How does a binder grip a helical surface where nonpolar side chains lie among both positive and negative charges? It has to cover the greasy parts while leaving each polar group a partner or access to water. Here the surface belongs to a winged helix DNA-binding protein from Sulfolobaceae, and the binder is a nanobody. All structures and binding effects below are predicted, and none is measured.

Target sequence: MRQREFLNPEQKILIALSDSQGMSVREIIERTKLGSKTVVDAVNYLVEIGLAKEEQQQEFPRKKIIRLTDKGKEISEYLKKIYDILNS

Starting nanobody: QVQLQESGGGLVQAGGSLRLSCAASERLSSFHRMGWFRQAPGREREFLAQITMVSGRTYYAESVKDRTTISRDNAKNTVYLEMNNLNADDTGIYFCAARLPFAPRGEGGFSYWGQGTQVTVSS

A model of the two together, with the target as the first chain:
Amino acid sequence: MRQREFLNPEQKILIALSDSQGMSVREIIERTKLGSKTVVDAVNYLVEIGLAKEEQQQEFPRKKIIRLTDKGKEISEYLKKIYDILNS
Amino acid sequence: QVQLQESGGGLVQAGGSLRLSCAASERLSSFHRMGWFRQAPGREREFLAQITMVSGRTYYAESVKDRTTISRDNAKNTVYLEMNNLNADDTGIYFCAARLPFAPRGEGGFSYWGQGTQVTVSS
Repeated sequence: MRQREFLNPEQKILIALSDSQGMSVREIIERTKLGSKTVVDAVNYLVEIGLAKEEQQQEFPRKKIIRLTDKGKEISEYLKKIYDILNS
Repeated sequence: QVQLQESGGGLVQAGGSLRLSCAASERLSSFHRMGWFRQAPGREREFLAQITMVSGRTYYAESVKDRTTISRDNAKNTVYLEMNNLNADDTGIYFCAARLPFAPRGEGGFSYWGQGTQVTVSS
């Protein structure tokens, strides 16, 4: 079955993280509407290429959160503009 | 979760103006769009105005565009509705709404709503 998506999962995740102080994988799934395996795989890739990082929260409940790097944030700002044009 | 809080409603004289505020619990830039709707007793909810958060582009319902302005203050996480030259037909509950990116359809994809603020126009 062919499914046409202009933005791929990595790009959607970058958009979702753009204005947050970080999100858990569960929050990313909720915000992007992507499947859990898709999100986990995409987050791992974004961390591997230096656009995101995983951080352990120091305060209880000490959740693992995903946060953008400086490069990731810069890229995400361009993606937000693309998304706005696509959905204007 | 996303919370929206309207304020600024109340009693207004015909010919007067209103200025409503909608404070959001998240940065405005995290939303795709925010908008204003209203509902008069016994009628369906009516779209009034929206603003796209990245571009600032605005869109207005034809029936009110000549007297209505939507605006925002990113520093205060607040969106505003100004409407002038009020008449009795403007009486109703005014709702703020927000759309996140990737939202499903339905009322333009607005998934988050405030509780509403009553505006009553008297003569």

Numbering runs sequentially along each chain, without an antibody scheme. Replacements are always in the binder. Each design is built from and compared with the reference, the best design so far.

Is leucine 100 to arginine a help, a hindrance or neither? The CDR3 leucine rests against target Arg31. A large help, by prediction, and this design becomes the reference. The arginine also lies against Arg31, despite their like charges, while binder Glu26 loses its salt bridge there. Binder His32 gains a hydrogen bond to the backbone of target Asn87, and binder Arg57 meets target Ser88. Arginines can stack their flat ends, but the contacts do not readily explain so large a gain.

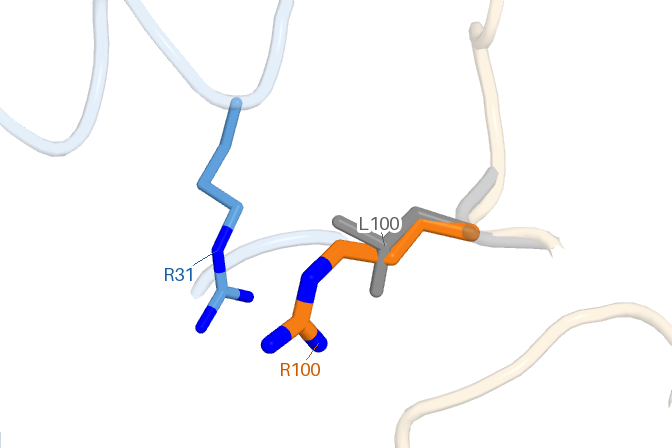
Leucine 100 to arginine beside target Arg31, with the old side chain gray, the new one orange and target residues blue. In every panel, a dashed line is a polar contact in that particular model; a bond that most other predictions lack is treated as absent in the text.

How do threonine 52 to serine and methionine 53 to leucine rate together? In CDR2, the threonine grazes target Asp84 and the methionine has no steady contact. They help predicted binding, and both join Arg100 in the reference. Binder Ser52 and His32 now hydrogen-bond to Asp84, though His32 leaves target Asn87, and Leu53 has no steady partner. Better pairing of the carboxylate may be the reason, but neither replacement is tested alone.

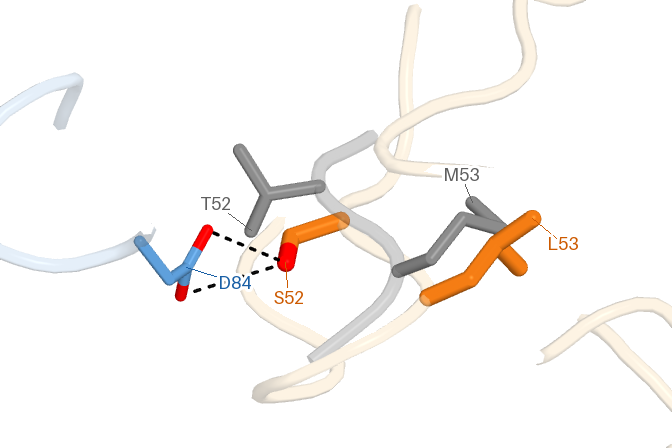
Threonine 52 to serine and methionine 53 to leucine, with target Asp84.

Which should bind more tightly, the reference or a design with arginine 100 to asparagine and arginine 105 to asparagine? The first arginine lies against target Arg31, and the second brushes target Leu86 and Asn87. The reference is predicted to, by far. The variant has no reliable placement. Losing the more substantial contact, at 100, is the likelier cause.

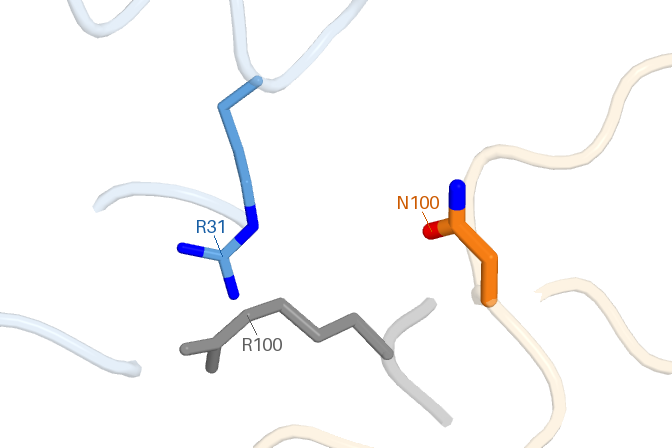
Arginine 100 to asparagine, with target Arg31.

Are serine 29 to alanine and proline 101 to asparagine likely to reinforce the interaction? The CDR1 serine hydrogen-bonds to target Asp19, and the CDR3 proline sits against target Ile15 and Tyr83. No, they likely undermine it severely. The binder shifts, with Ala29 grazing target Arg31 and Asn101 hydrogen-bonding to Tyr83. That bond apparently cannot make up for a lost hydroxyl and a rigid nonpolar ring.

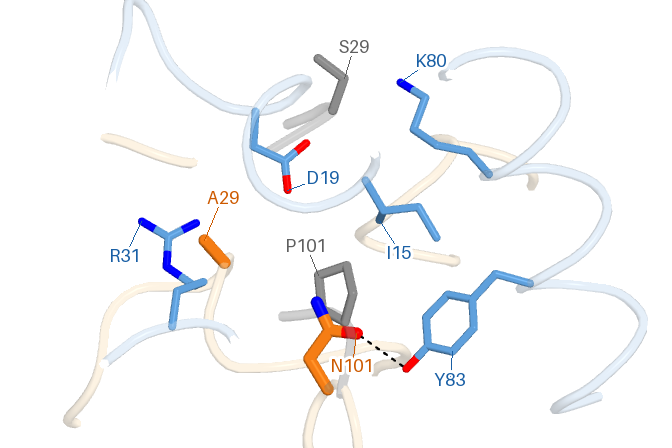
Serine 29 to alanine and proline 101 to asparagine, with target Ile15, Asp19, Arg31 and Tyr83.

What happens to affinity with serine 55 to methionine and arginine 100 to histidine? The CDR2 serine hydrogen-bonds to target Asp84, and the arginine meets target Arg31. Predicted affinity falls. Met55 lies against target Lys81 and Asp84, with a backbone hydrogen bond to the latter. His100 still touches Arg31, and binder Glu26 regains its salt bridge. The missing hydroxyl or the shorter residue at 100 could be responsible.

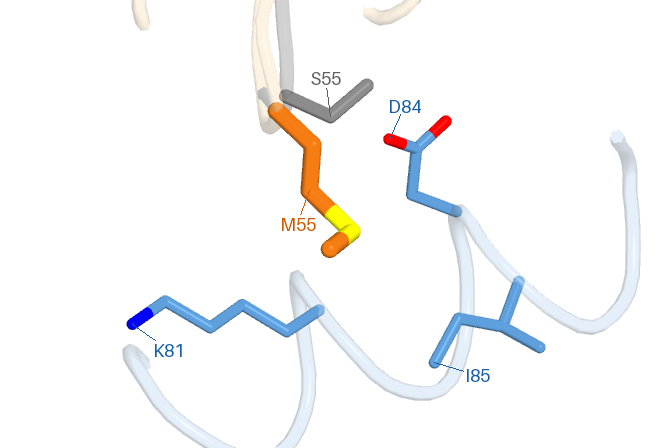
Serine 55 to methionine, with target Lys81, Asp84 and Ile85.

What is the verdict on arginine 33 to valine? This CDR1 arginine hydrogen-bonds to the backbone of target Asn87. A major hindrance, as modelled. Valine makes no steady contact, probably because it has neither the reach nor a side-chain donor.

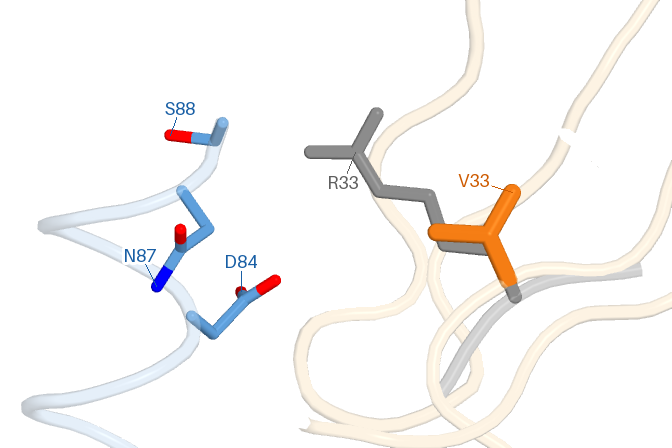
Arginine 33 to valine, with target Asp84, Asn87 and Ser88.

Does serine 29 to tyrosine help, hurt or make no difference? The serine's hydrogen-bond partner is target Asp19. It hurts predicted binding badly, and no dependable binding arrangement emerges. Tyrosine keeps a hydroxyl, but its bulky ring probably carries that group too far to make the same bond.

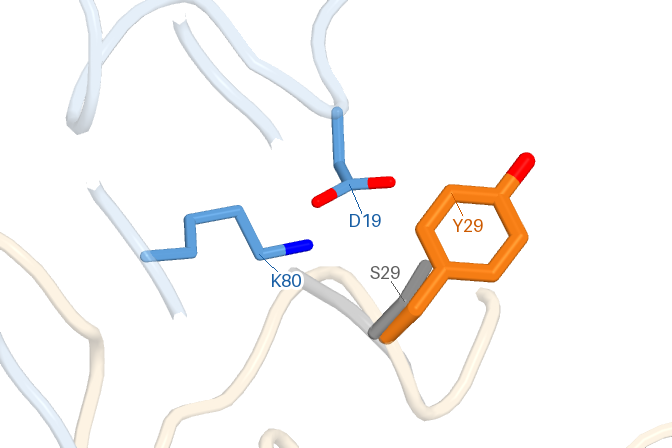
Serine 29 to tyrosine, laid onto the earlier design's pose, with target Asp19 and Lys80.

Does the reference or the phenylalanine 102 to tyrosine design bind more tightly? This CDR3 residue nestles against target Lys12, Ile15 and Tyr83, and its backbone hydrogen-bonds to Tyr83. The reference leads by a wide computed margin. The variant's position is uncertain. Only a hydroxyl is added, which suggests that the site lacks room or a partner for it.

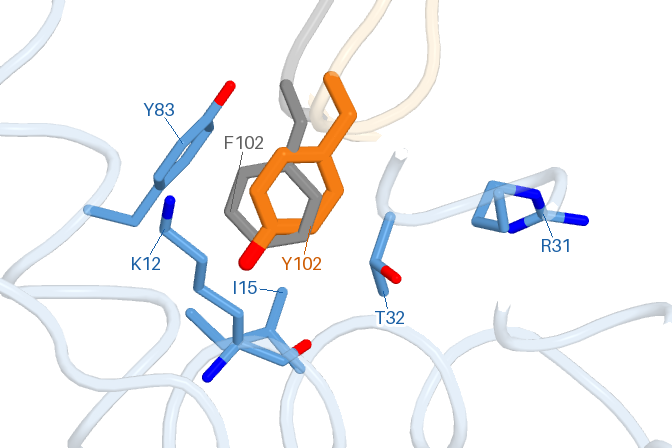
Phenylalanine 102 to tyrosine, with target Lys12, Ile15 and Tyr83.

Would serine 30 to aspartate with valine 54 to threonine strengthen the interaction? The CDR1 serine skims target Asp19, while the CDR2 valine lies against target Lys80, Lys81 and Asp84. No, the prediction is much weaker binding, with no settled placement. Aspartate may repel Asp19, and threonine may suit the lysines' hydrocarbon stems less well.

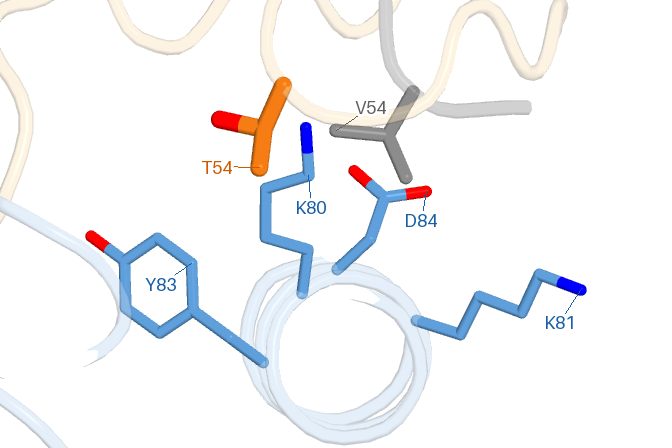
Valine 54 to threonine, with target Lys80, Lys81, Tyr83 and Asp84.

How does affinity respond to serine 29 to arginine and serine 55 to aspartate? The serines hydrogen-bond to target Asp19 and Asp84, respectively. Computed affinity falls sharply. Arg29 forms salt bridges with target Asp19 and Glu77 but approaches target Lys80, and Asp55 puts negative charge beside Asp84. Repulsion plausibly outweighs the new attractions.

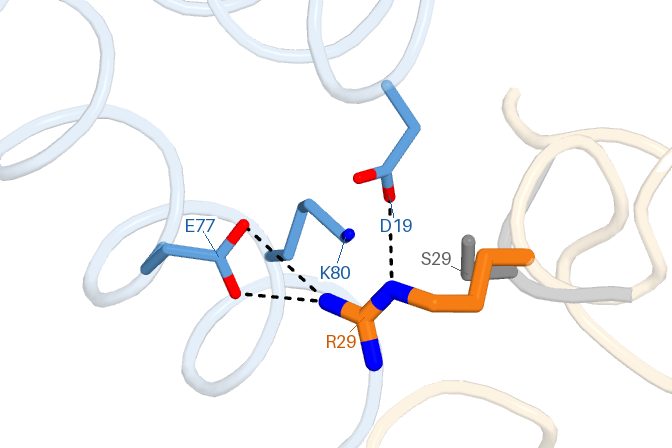
Serine 29 to arginine, with target Asp19, Glu77 and Lys80.

Are serine 29 to lysine and proline 101 to asparagine a help or a hindrance? The serine bonds to target Asp19, and the proline covers target Ile15 and Tyr83. A serious hindrance is predicted, and the binder cannot be placed with confidence. Lysine may be too long, or the proline ring may be missed, or both.

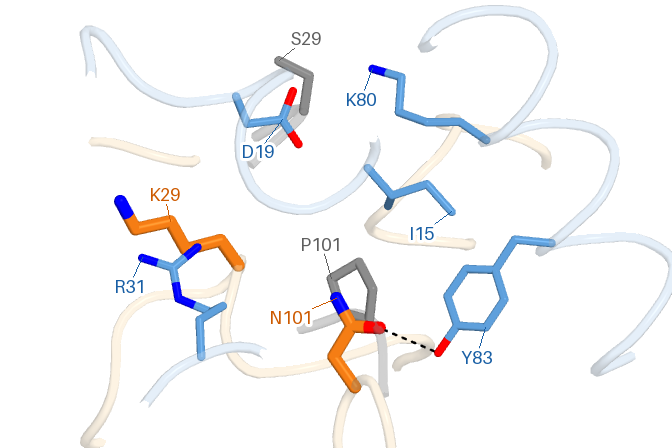
Serine 29 to lysine and proline 101 to asparagine, with target Ile15, Asp19, Lys80 and Tyr83.

How does arginine 105 to proline rate? This CDR3 arginine only brushes target Leu86 and Asn87. It is about neutral for predicted binding, so the reference stays. Proline has no steady contact, and the old touch probably contributes little.

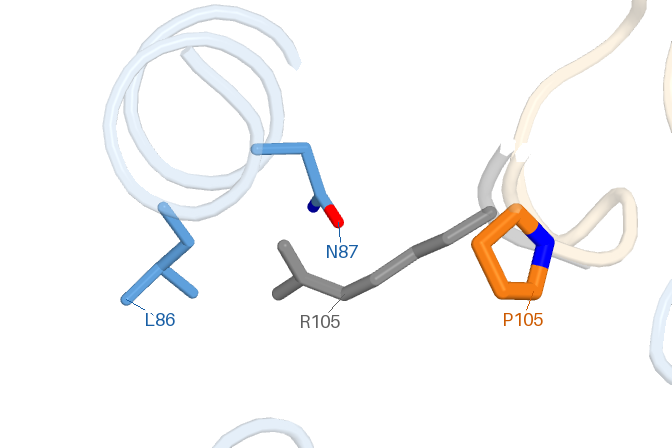
Arginine 105 to proline, with target Leu86 and Asn87.

Which holds the target better, the reference or the arginine 33 to serine design? The arginine reaches the backbone of target Asn87. The reference is expected to, by a long way. The variant finds no convincing position. Serine can donate a hydrogen bond but, like valine, is probably too short.

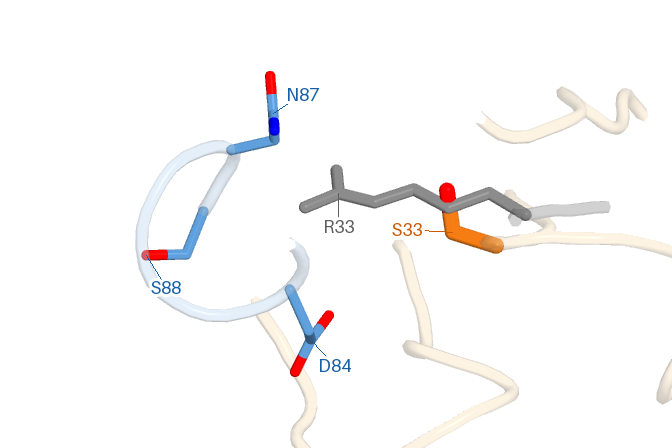
Arginine 33 to serine, with target Asp84, Asn87 and Ser88.

Is binding likely to be reinforced by histidine 32 to leucine with arginine 100 to threonine? The CDR1 histidine touches target Tyr83 and hydrogen-bonds to target Asp84, and the arginine rests on target Arg31. No, it is likely much weakened. Leu32 keeps the Tyr83 contact, but both it and binder Ser55 lack a bond to Asp84, and Thr100 has no steady partner. These losses seem to outweigh a new salt bridge from binder Arg27 to target Asp19.

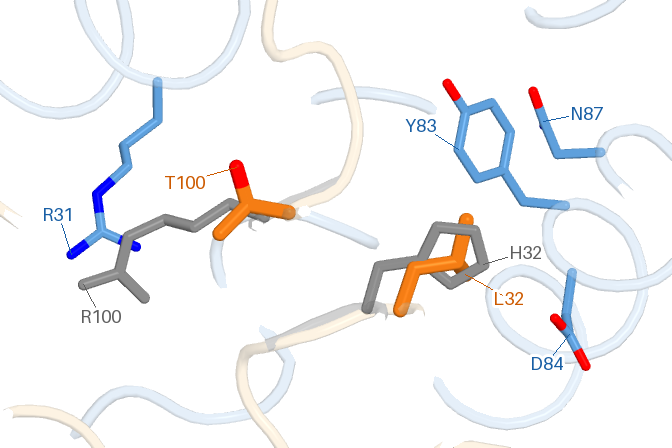
Histidine 32 to leucine and arginine 100 to threonine, with target Arg31, Tyr83 and Asp84.

What does arginine 105 to threonine do to affinity? The arginine lightly touches target Leu86 and Asn87. Predicted affinity holds roughly steady, and the reference is kept. Threonine makes no lasting contact, again suggesting a peripheral position.

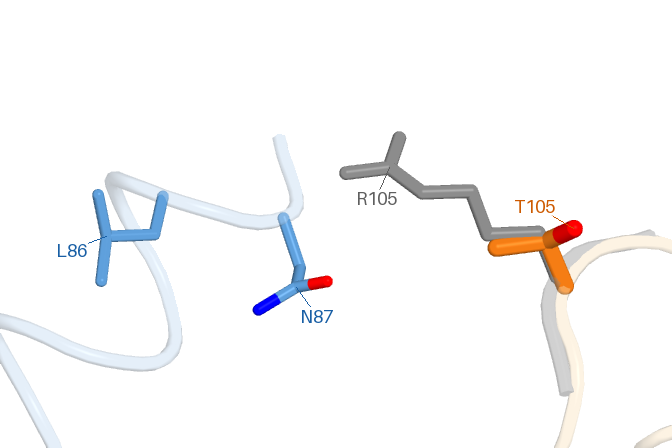
Arginine 105 to threonine, with target Leu86 and Asn87.

Is arginine 100 to glutamine a help, a hindrance or neither? The arginine lies against target Arg31, positive charge beside positive charge. A large hindrance, by prediction. Glutamine removes the like charge but only grazes Arg31. This single replacement suggests that arginine's length and broad, flat tip outweigh the repulsion.

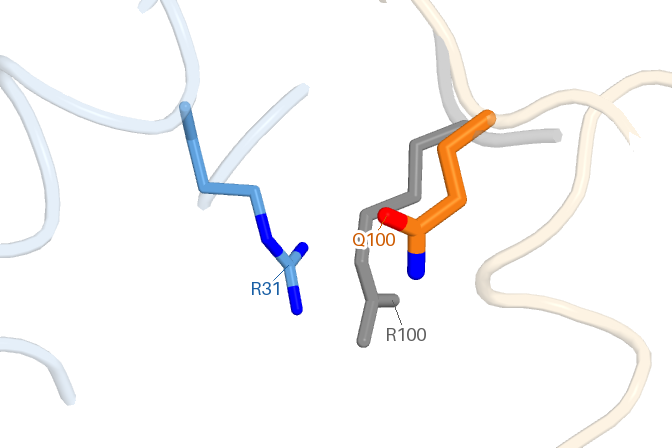
Arginine 100 to glutamine, with target Arg31.

Do arginine 33 to histidine and arginine 100 to glycine help or hurt? These arginines meet the backbone of target Asn87 and the side chain of target Arg31, respectively. They hurt greatly in the model, which gives no trustworthy placement. Both positions lose reach, and either loss could be enough.

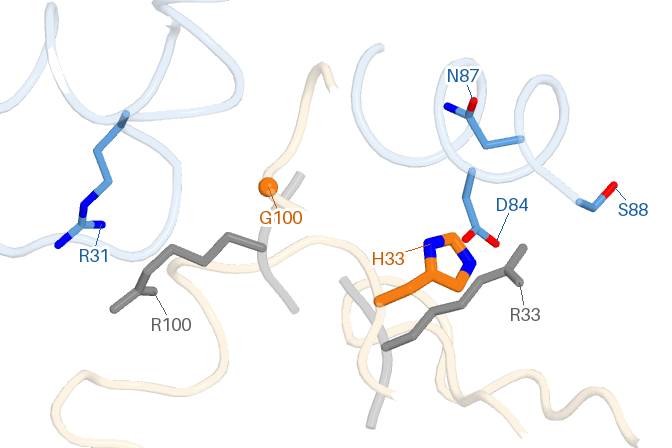
Arginine 33 to histidine and arginine 100 to glycine, with target Arg31 and Asn87.

How does a design with serine 52 to glycine and phenylalanine 102 to leucine compare with the reference? The serine bonds to target Asp84, and the ring sits among target Lys12, Ile15 and Tyr83. The reference is predicted to bind far more tightly. The variant's placement is unresolved. Glycine has no hydroxyl and leucine may fill the ring's space poorly, but their effects cannot be separated.

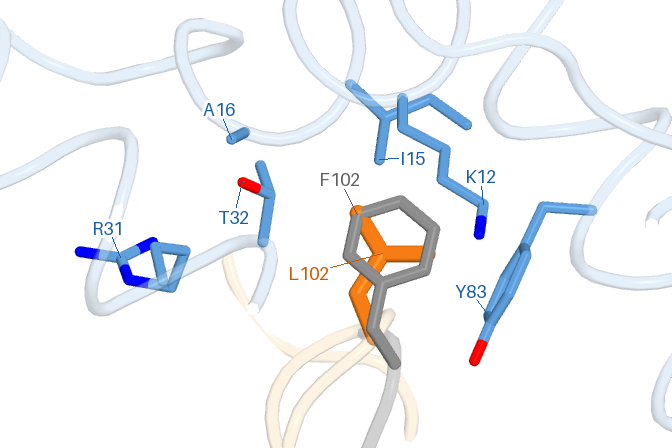
Phenylalanine 102 to leucine, with target Lys12, Ile15 and Tyr83.

Would serine 55 to glutamate and phenylalanine 102 to asparagine reinforce the interaction? The serine bonds to target Asp84, and the ring contacts target Lys12, Ile15 and Tyr83. No, they are expected to undermine it heavily, and no clear binding arrangement appears. Glutamate may repel Asp84, while small, polar asparagine is probably poor cover for a nonpolar patch.

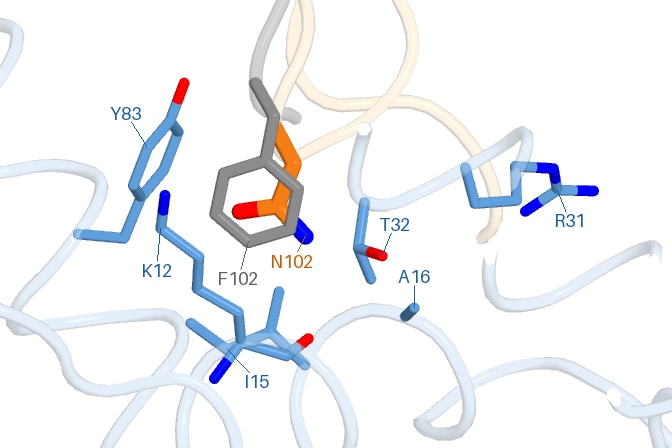
Phenylalanine 102 to asparagine, laid onto the earlier design's pose, with target Lys12, Ile15 and Tyr83.

The best design overall carries leucine 100 to arginine, threonine 52 to serine and methionine 53 to leucine. It is predicted to bind far better than the starting nanobody, with a confidently modelled interface.

Final sequence: QVQLQESGGGLVQAGGSLRLSCAASERLSSFHRMGWFRQAPGREREFLAQISLVSGRTYYAESVKDRTTISRDNAKNTVYLEMNNLNADDTGIYFCAARRPFAPRGEGGFSYWGQGTQVTVSS

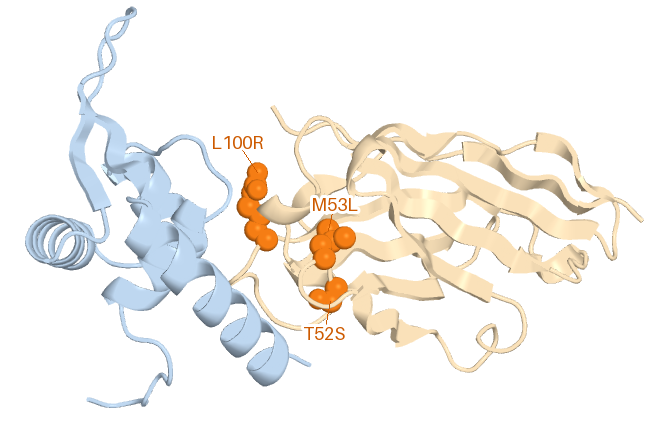
The final complex, with the target pale blue, the binder pale orange and side chains that differ from the start as orange spheres.

For this target, the predictions favor nonpolar rings, binder Pro101 and Phe102, over target Ile15 and Tyr83. They favor uncharged hydrogen-bond donors at the target's aspartates: binder Ser29 at Asp19, and binder His32, Ser52 and Ser55 around Asp84, with binder Val54 against the neighbouring lysines. They also favor long arginines, binder Arg33 reaching the backbone of target Asn87 and binder Arg100 lying against target Arg31 despite the like charge.

Support is clearest at binder positions 29, 33, 100 and 102, where single replacements are tested, and position 105 appears tolerant. The predictions argue against shortening the arginines at 33 and 100, putting bulk at 29 or adding a hydroxyl to the ring at 102. Less certainly, they argue against placing acidic side chains beside the target's aspartates.